Reading a nanobody interface, residue by residue

A glutamate on a β-strand of the target sits where all three binding loops of a nanobody meet, taking hydrogen bonds from each. The target is a cyclic nucleotide-binding domain-containing protein from Chloroflexota, and the site combines glutamate-rich strands with a helical stretch near the start of the chain shown.

Target sequence: MAYYPDLIQVFKTIPLFLDLKEFQLAKLAEIAEISEFESHSPILKEGAKPDCIYIVLEGEIKVEVFVPVCGNSETSRLGPLDILGWSALTPVVRQRTGTATAVTNCSLLKLDSRKLITLCEQDHDIGFIIYKRISNVTARSFLTTRLQLMNLLMAYCHDRSPAPDQE

Starting nanobody: QVQLVESGGALVQPGGSLRLSCAASGRAFSRLQYRWYRQAPGKEREWVAYINSIGGFKLYEDSVKGRFTISRDDARNTVYLQMNSLKPEDTAVYYCAARNGFDSFSPEYWGQGTQVTVSS

Folding the sequences together gives this model.
């Protein structure tokens, strides 16, 4: 079990954790490590069991989903301070919902999901911050997806209604 | 399997500068992330600086920010700690440590340390 006090400095730079005290940041550092991924290497695979989350420290990540007929479709790009793999903290989501691949070389802050859940249960200040963040990320994702769906439905309805303009 | 040798420690006056080196022997230098630590007499060892395997991501302890710079030269298999505006409280044995950042099961490799003394 590695312990890296330098990770306290990382957590101090993350806006989510600005209000935590040093001893709480030390608890996070005890369950974290910096993992590195080479350009083009996989980080998460769609369908795999979620067992950790990552916070991007350096680099760019693309997230894709497999769409039958279309193949892999990029759904998002992640950069520094973005969270990857948040579903590992929500028991209702039992599989990774997308495939994440490093676009550049990446350094990521890795947190084991079981250890993080235990920490959140033991320290409710940490727990409140983590789950409030997940709530907001989920809400933004839902709103974005809903807008995209509405745009597709509007295009579908438009194609079935209007006659071509003769002019 | 990886050996680290620090060098460059010396006696310097307050306000002076010093450059520490950590030379790595082995074939995995480019896959290693590095940390500098220091230990003053009678005190616990404390972390000072971090550099990732590529050199693009660096971290510093609050008391050394703006004064110390970590860097790496992959051609020479060496990591450096440039220390400027040195203070008596920087007096310590400085250690470099490394691990493979691409392998969560990597052991931690340690050097033997180099003494830095800041005194008038």
């Amino acid at each position: 079990m590695a312990y890296y006090p330098d990770l306290i400095q990382v957590f101090k730079t993350i806006p989510l954790f600005l209000d935590l005290k040093e001893f709480q940041l030390a608890k996070l550092a005890e369950i974290a490590e910096i993992s590195e991924f080479e350009s083009h290497s996989p980080i998460l695979k769609e369908g795999a069991k979620p067992d950790c989350i990552y916070i991007v420290l350096e680099g760019e990540i693309k997230v894709e989903v497999f769409v039958p007929v279309c193949g892999n479709s990029e759904t998002s790009r992640l950069g520094p301070l973005d969270i990857l793999g948040w579903s590992a903290l929500t028991p209702v989501v039992r599989q990774r919902t997308g495939t994440a691949t490093a676009v550049t070389n990446c350094s990521l802050l890795k947190l084991d999901s079981r250890k993080l859940i235990t920490l959140c249960e033991q320290d409710h200040d940490i727990g409140f911050i983590i789950y409030k963040r997940i709530s907001n990320v989920t809400a933004r994702s839902f709103l974005t997806t809903r807008l995209q769906l509405m745009n597709l439905l509007m295009a579908y309805c438009h194609d079935r209604s209007p006659a071509p303009d003769q002019e | 399997q990886v050996q680290l040798v620090e060098s460059g420690g010396a006696l310097v006056q307050p306000g002076g500068s010093l450059r520490l080196s950590c030379a790595a022997s082995g074939r995995a230098f480019s896959r290693l992330q590095y940390r500098w630590y220091r230990q003053a007499p009678g005190k616990e060892r404390e972390w000072v600086a971090y550099i990732n395997s590529i050199g693009g991501f660096k971290l510093y302890e609050d008391s050394v920010k703006g004064r110390f710079t970590i860097s790496r030269d992959d051609a020479r298999n060496t990591v450096y700690l440039q220390m400027n505006s040195l203070k008596p409280e920087d007096t310590a044995v400085y250690y470099c440590a490394a691990r493979n950042g691409f392998d969560s099961f990597s052991p931690e490799y340690w050097g033997q340390g180099t003494q830095v003394t800041v005194s008038s």

Every verdict on binding here comes from a prediction, and the structures too are computed, not measured. Numbering runs sequentially along each chain, without an antibody scheme. Each mutant is made from, and compared with, the best design so far, called the reference.

With methionine in place of Arg31, in the binder's CDR1, predicted binding is reduced. The arginine forms a salt bridge with Glu38 in a target loop, whereas the mutant cannot be placed reliably on the target. Methionine is long but neutral, so the missing charge is a likely cause. Arg31 stays.

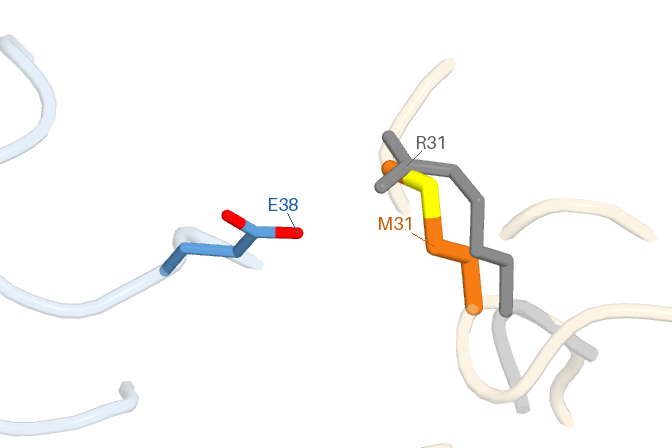
Methionine (orange) in place of Arg31 (gray), with target Glu38 (blue). The close-ups each come from a single predicted structure, whose polar contacts are dashed; the description keeps to bonds found in a majority of the models.

Threonine in place of Tyr50, in CDR2, scores below the reference and is dropped. The tyrosine rests against Ile34 on a target strand. No dependable model of the mutant complex emerges, but threonine may simply be too short to cover that hydrophobic side chain.

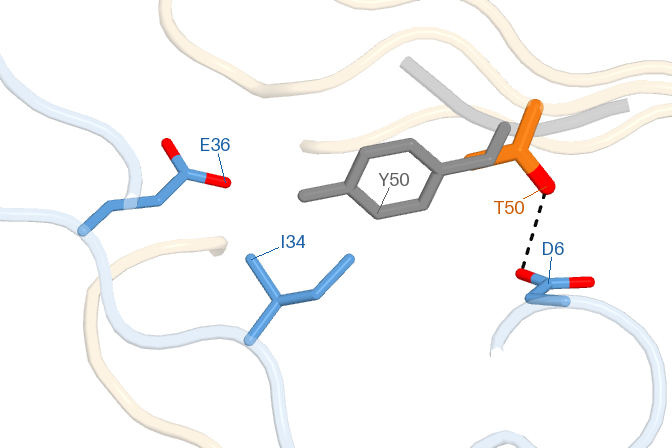
Threonine in place of Tyr50, with target Asp6, Ile34 and Glu36.

Serine in place of Ile54, also in CDR2, greatly increases predicted affinity. Isoleucine lies against target Asn105, while serine only brushes target Glu36 and Glu58. A small polar group may suit these acidic surroundings better, though such light contacts hardly explain so large a gain. This mutant becomes the reference.

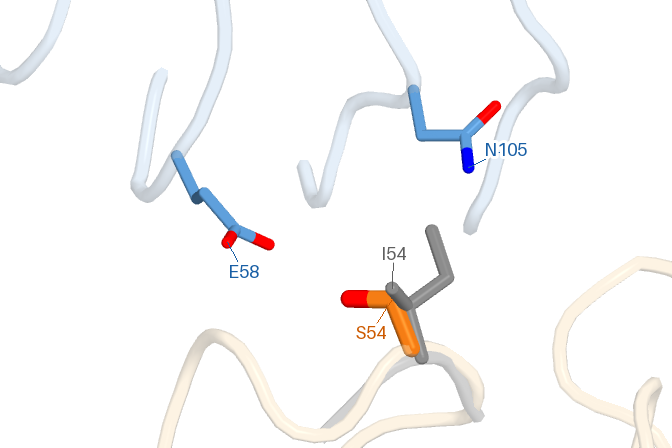
Serine in place of Ile54, with target Glu58 and Asn105.

Tyrosine in place of the binder's Phe57 leaves predicted binding essentially unchanged. Either ring at this CDR2 position sits against target Leu57 and Glu58, and the added hydroxyl appears to contribute little. The reference keeps phenylalanine.

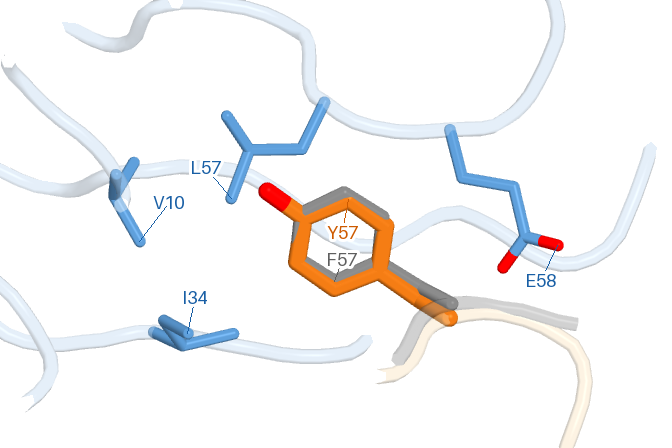
Tyrosine in place of Phe57, with target Val10, Ile34, Leu57 and Glu58.

With phenylalanine in place of Asn52, in CDR2, the modelled interface deteriorates sharply. The asparagine hydrogen-bonds to target Glu58 and Ser107, both on strands. The mutant's binding geometry is uncertain, but a phenyl ring cannot make those bonds and may crowd the polar groups. Asn52 is retained.

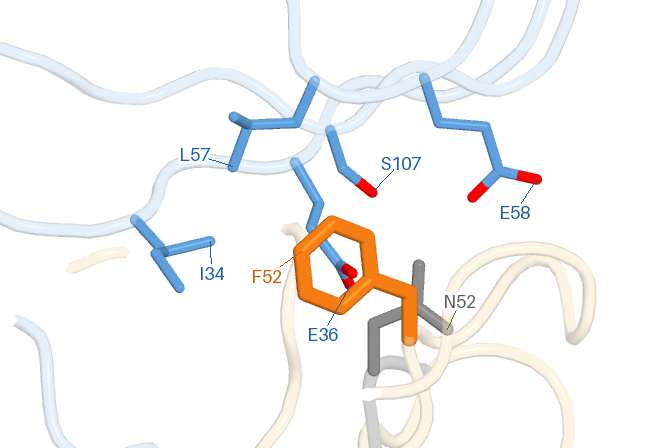
Phenylalanine in place of Asn52, with target residues including Glu58 and Ser107.

Arginine in place of Ser53, the next CDR2 residue, scores far below the reference. Serine hydrogen-bonds to target Glu36, the glutamate where the loops meet, through both backbone and hydroxyl. Arginine keeps the backbone bond, lies along Glu36 and forms a salt bridge with it. Elsewhere, binder Ser54 and Asp62 gain hydrogen bonds, but Arg31 loses its bridge to target Glu38, and binder Glu108 its bond to target Tyr4. Fitting in the long side chain seems to cost more than the new ion pair returns, and serine stays.

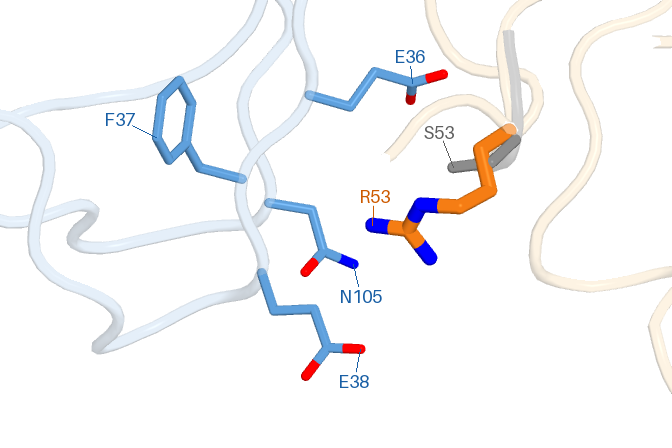
Arginine in place of Ser53, with target Glu36, Phe37, Glu38 and Asn105.

In CDR3, leucine in place of Phe102 is predicted to destabilize the complex severely. The phenylalanine spreads across target Glu36, Phe37 and Glu38, while the mutant finds no convincing placement. A broad, flat ring probably covers this stretch in a way that branched leucine cannot, and the ring is kept.

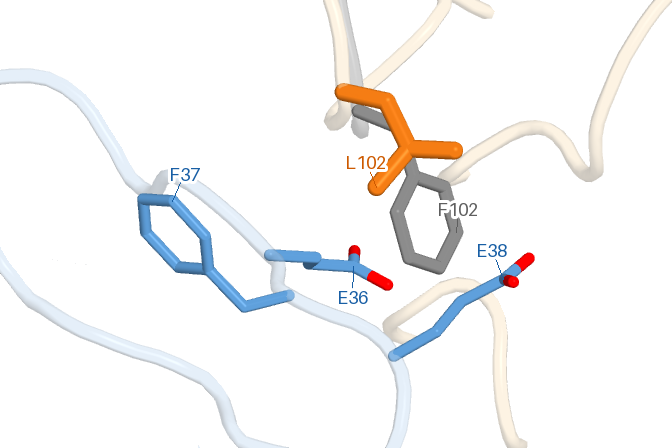
Leucine in place of Phe102, with target Glu36, Phe37 and Glu38.

Arginine in place of the neighbouring Gly101 greatly reduces predicted binding and is set aside. The glycine makes a backbone-to-backbone hydrogen bond with target Glu36. Such a close approach may leave little room for a side chain, although the mutant's model is too uncertain to show this.

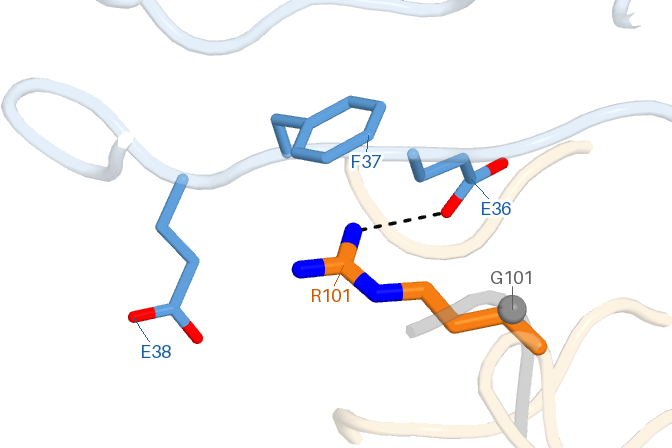
Arginine in place of Gly101, with target Glu36, Phe37 and Glu38.

With valine in place of Gln33, in CDR1, the modelled interface improves. Glutamine hydrogen-bonds to target Glu36, which valine only grazes. Meanwhile binder Ser54 gains a hydrogen bond to target Glu58 as Phe57 loses touch with that residue, and target Gln9 gains packing from binder Leu59 and a hydrogen bond from Asp62. The smaller residue may let the surfaces settle together differently, outweighing the lost bond. Val33 joins Ser54 in the reference.

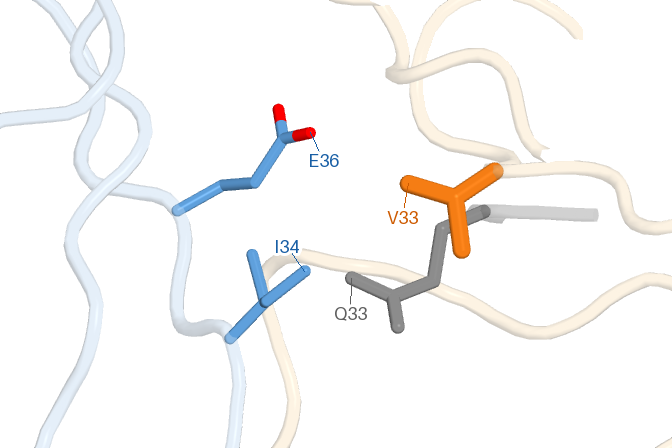
Valine in place of Gln33, with target Ile34 and Glu36.

Tyrosine in place of the binder's Arg35, in CDR1, decreases predicted affinity steeply. Arginine lies against Asp6 of the target helix and forms a salt bridge with it. Tyrosine meets target Pro5 instead, and binder Phe57 loses a contact with target Val10. The new packing is apparently a poor substitute for the charge pair, so Arg35 remains.

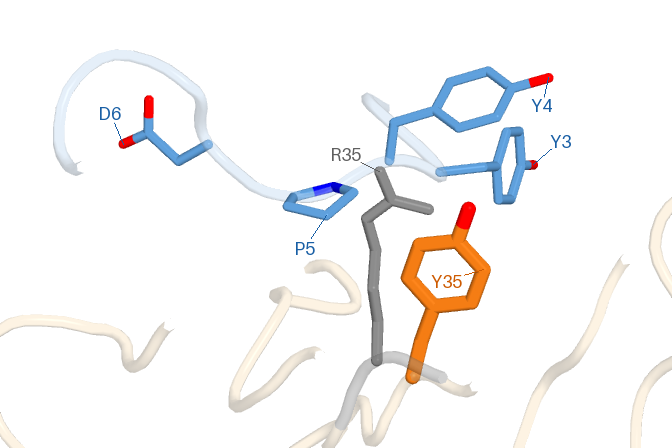
Tyrosine in place of Arg35, with target Tyr3, Tyr4, Pro5 and Asp6.

Leucine in place of Phe57 scores about level with the reference. The ring touches target Val10 and Leu57, and the replacement reaches only the latter. As with tyrosine, keeping a hydrophobic contact with target Leu57 seems sufficient. The reference does not change.

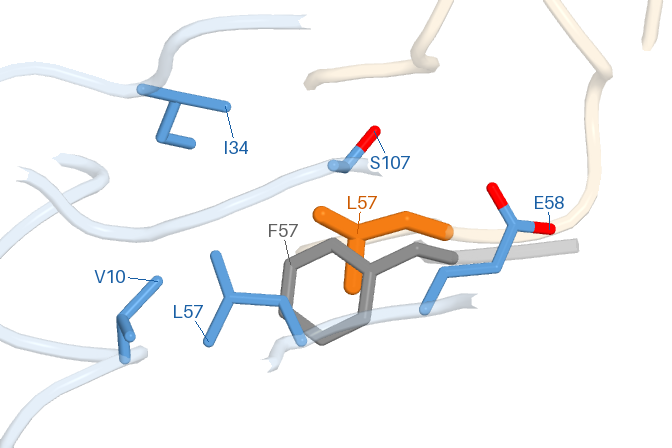
Leucine in place of Phe57, with target residues including Val10 and Leu57.

Threonine in place of Gly101 is predicted to destabilize the complex substantially. A side-chain hydrogen bond to target Glu36 takes over from the bond between backbones, and binder Asp62 loses its bond to target Gln9. Even a modest side chain appears to disturb the main-chain pairing. Glycine stays.

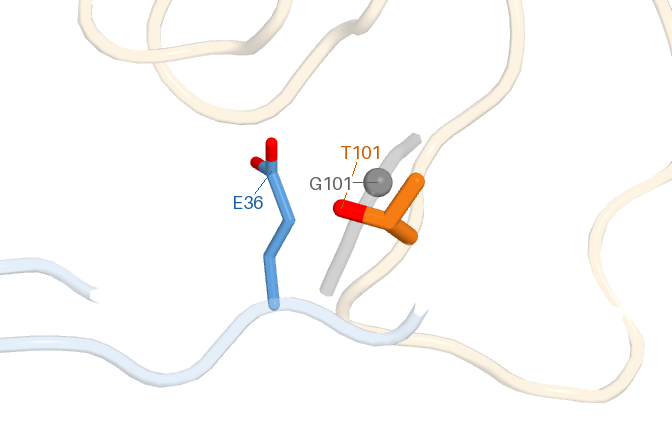
Threonine in place of Gly101, with target Glu36.

With isoleucine in place of Leu59, in CDR2, predicted binding is improved. Leucine contacts Asp6, Gln9 and Val10 on the target helix, whereas isoleucine contacts only Gln9, so the contacts do not account for the gain. Branching nearer the backbone might favor the local conformation. Ile59 is carried forward.

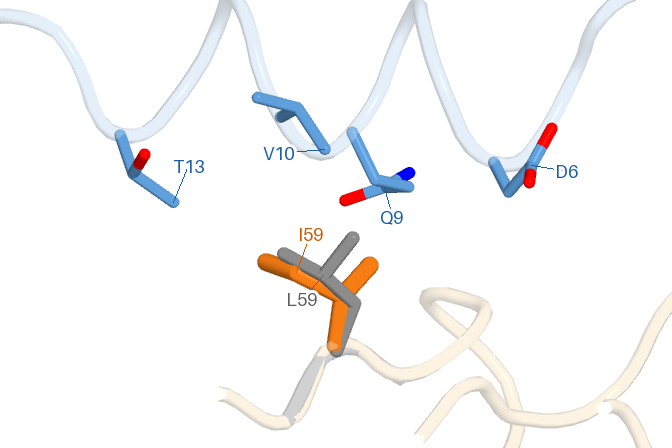
Isoleucine in place of Leu59, with target Asp6, Gln9, Val10 and Thr13.

The mutant with tyrosine in place of Arg31 scores far below the new reference and is discarded. The salt bridge to target Glu38 disappears, and the ring finds no lasting partner. Together with the methionine result, this suggests that bulk cannot stand in for positive charge here.

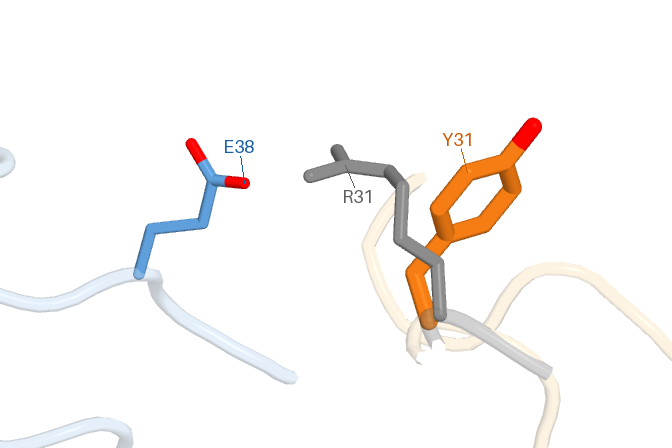
Tyrosine in place of Arg31, with target Glu38.

Aspartate in place of Asn52 brings a large decrease in predicted affinity. Asparagine bonds to target Glu58 and Ser107, but the mutant yields no trustworthy arrangement. Aspartate has nearly the same shape, yet like phenylalanine it lacks a side-chain hydrogen-bond donor, and its charge probably repels Glu58. The amide is kept.

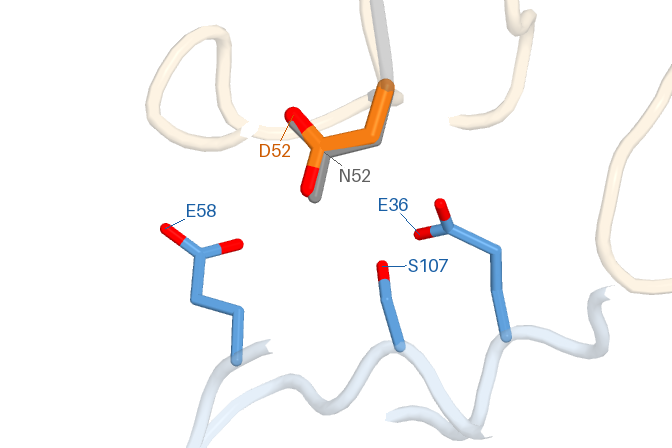
Aspartate in place of Asn52, overlaid on the reference pose, with target Glu36, Glu58 and Ser107.

With asparagine in place of Arg35, the modelled interface deteriorates badly. Packing and charge pairing with target Asp6 give way to glancing contacts with target Tyr3 and Pro5, and binder Val33 comes away from target Glu36. Like tyrosine, asparagine is neutral, which points again to a need for positive charge within reach of Asp6. Arginine stays.

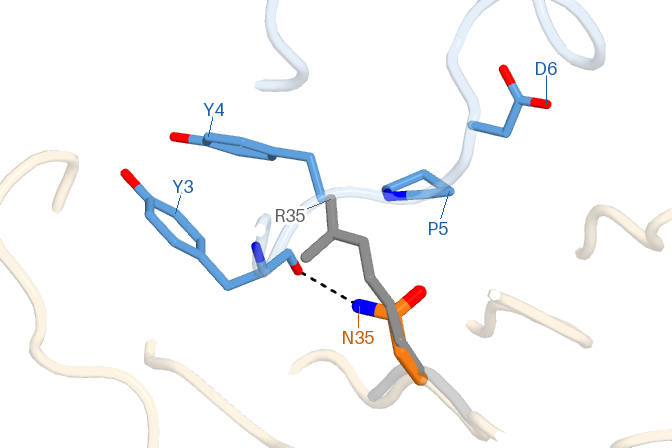
Asparagine in place of Arg35, with target Tyr3, Tyr4, Pro5 and Asp6.

Arginine in place of Gly101, now in a reference carrying Val33 and Ile59, again reduces predicted binding greatly. This time it is modelled against target Glu36 and Glu38, forming a salt bridge with the latter, but the backbone bond is gone. Binder Arg31 loses its own bridge to Glu38, and Val33 and Phe102 lose their packing against Glu36. New contacts from binder Tyr50 to target Asp6 and binder Arg99 to target Tyr4 do not compensate. The arginine seems to displace its neighbours' interactions, and it is not kept.

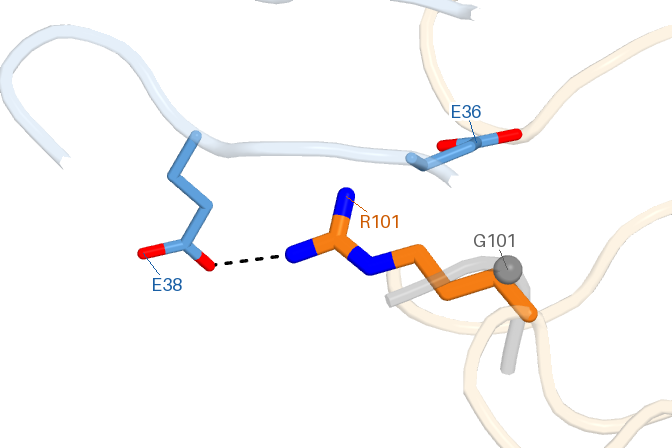
Arginine in place of Gly101, with target Glu36 and Glu38.

Glutamine in place of Ile59 scores below the reference, which keeps isoleucine. Glutamine touches target Val10 as well as Gln9, so, as with leucine, wider contact does not bring a better prediction. The compact, β-branched shape of isoleucine may be what matters.

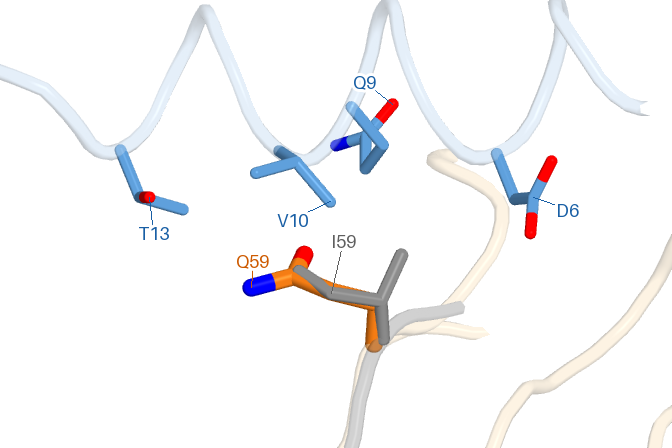
Glutamine in place of Ile59, with target Asp6, Gln9, Val10 and Thr13.

The best design of the series has valine in place of Gln33, serine in place of Ile54 and isoleucine in place of Leu59. It scores far above the starting nanobody, and its interface is modelled with confidence.

Final nanobody: QVQLVESGGALVQPGGSLRLSCAASGRAFSRLVYRWYRQAPGKEREWVAYINSSGGFKIYEDSVKGRFTISRDDARNTVYLQMNSLKPEDTAVYYCAARNGFDSFSPEYWGQGTQVTVSS

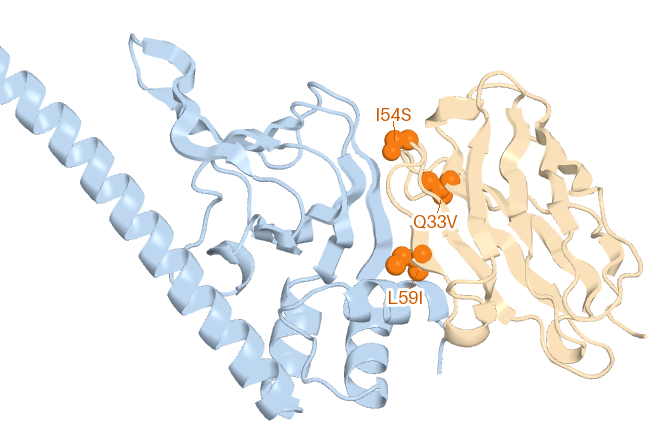
The final complex, with the target pale blue, the binder pale orange, and the side chains of Val33, Ser54 and Ile59 as orange spheres.

Against this target, the predictions favor positive charge in specific places: binder Arg31 facing target Glu38, and binder Arg35 facing target Asp6. Around target Glu36 they favor a close fit, with binder Gly101 pairing backbone to backbone, Ser53 supplying hydrogen bonds and the Phe102 ring lying across the strand. They also favor the amide of binder Asn52 for target Glu58 and Ser107, and the ring of binder Tyr50 over target Ile34.

Elsewhere on the binder, the models prefer small, polar serine at 54, which bonds to target Glu58 in the final design, compact valine at 33, and isoleucine at 59 against the helix. Position 57 accepts phenylalanine, tyrosine or leucine about equally. The changes to avoid, by these predictions, are neutral residues at 31 and 35, smaller non-aromatic ones at 50 and 102, an acid or a ring at 52, and a side chain at 101. Acidic as the site is, extra arginine at 53 or 101 lowers predicted affinity even when it forms a salt bridge.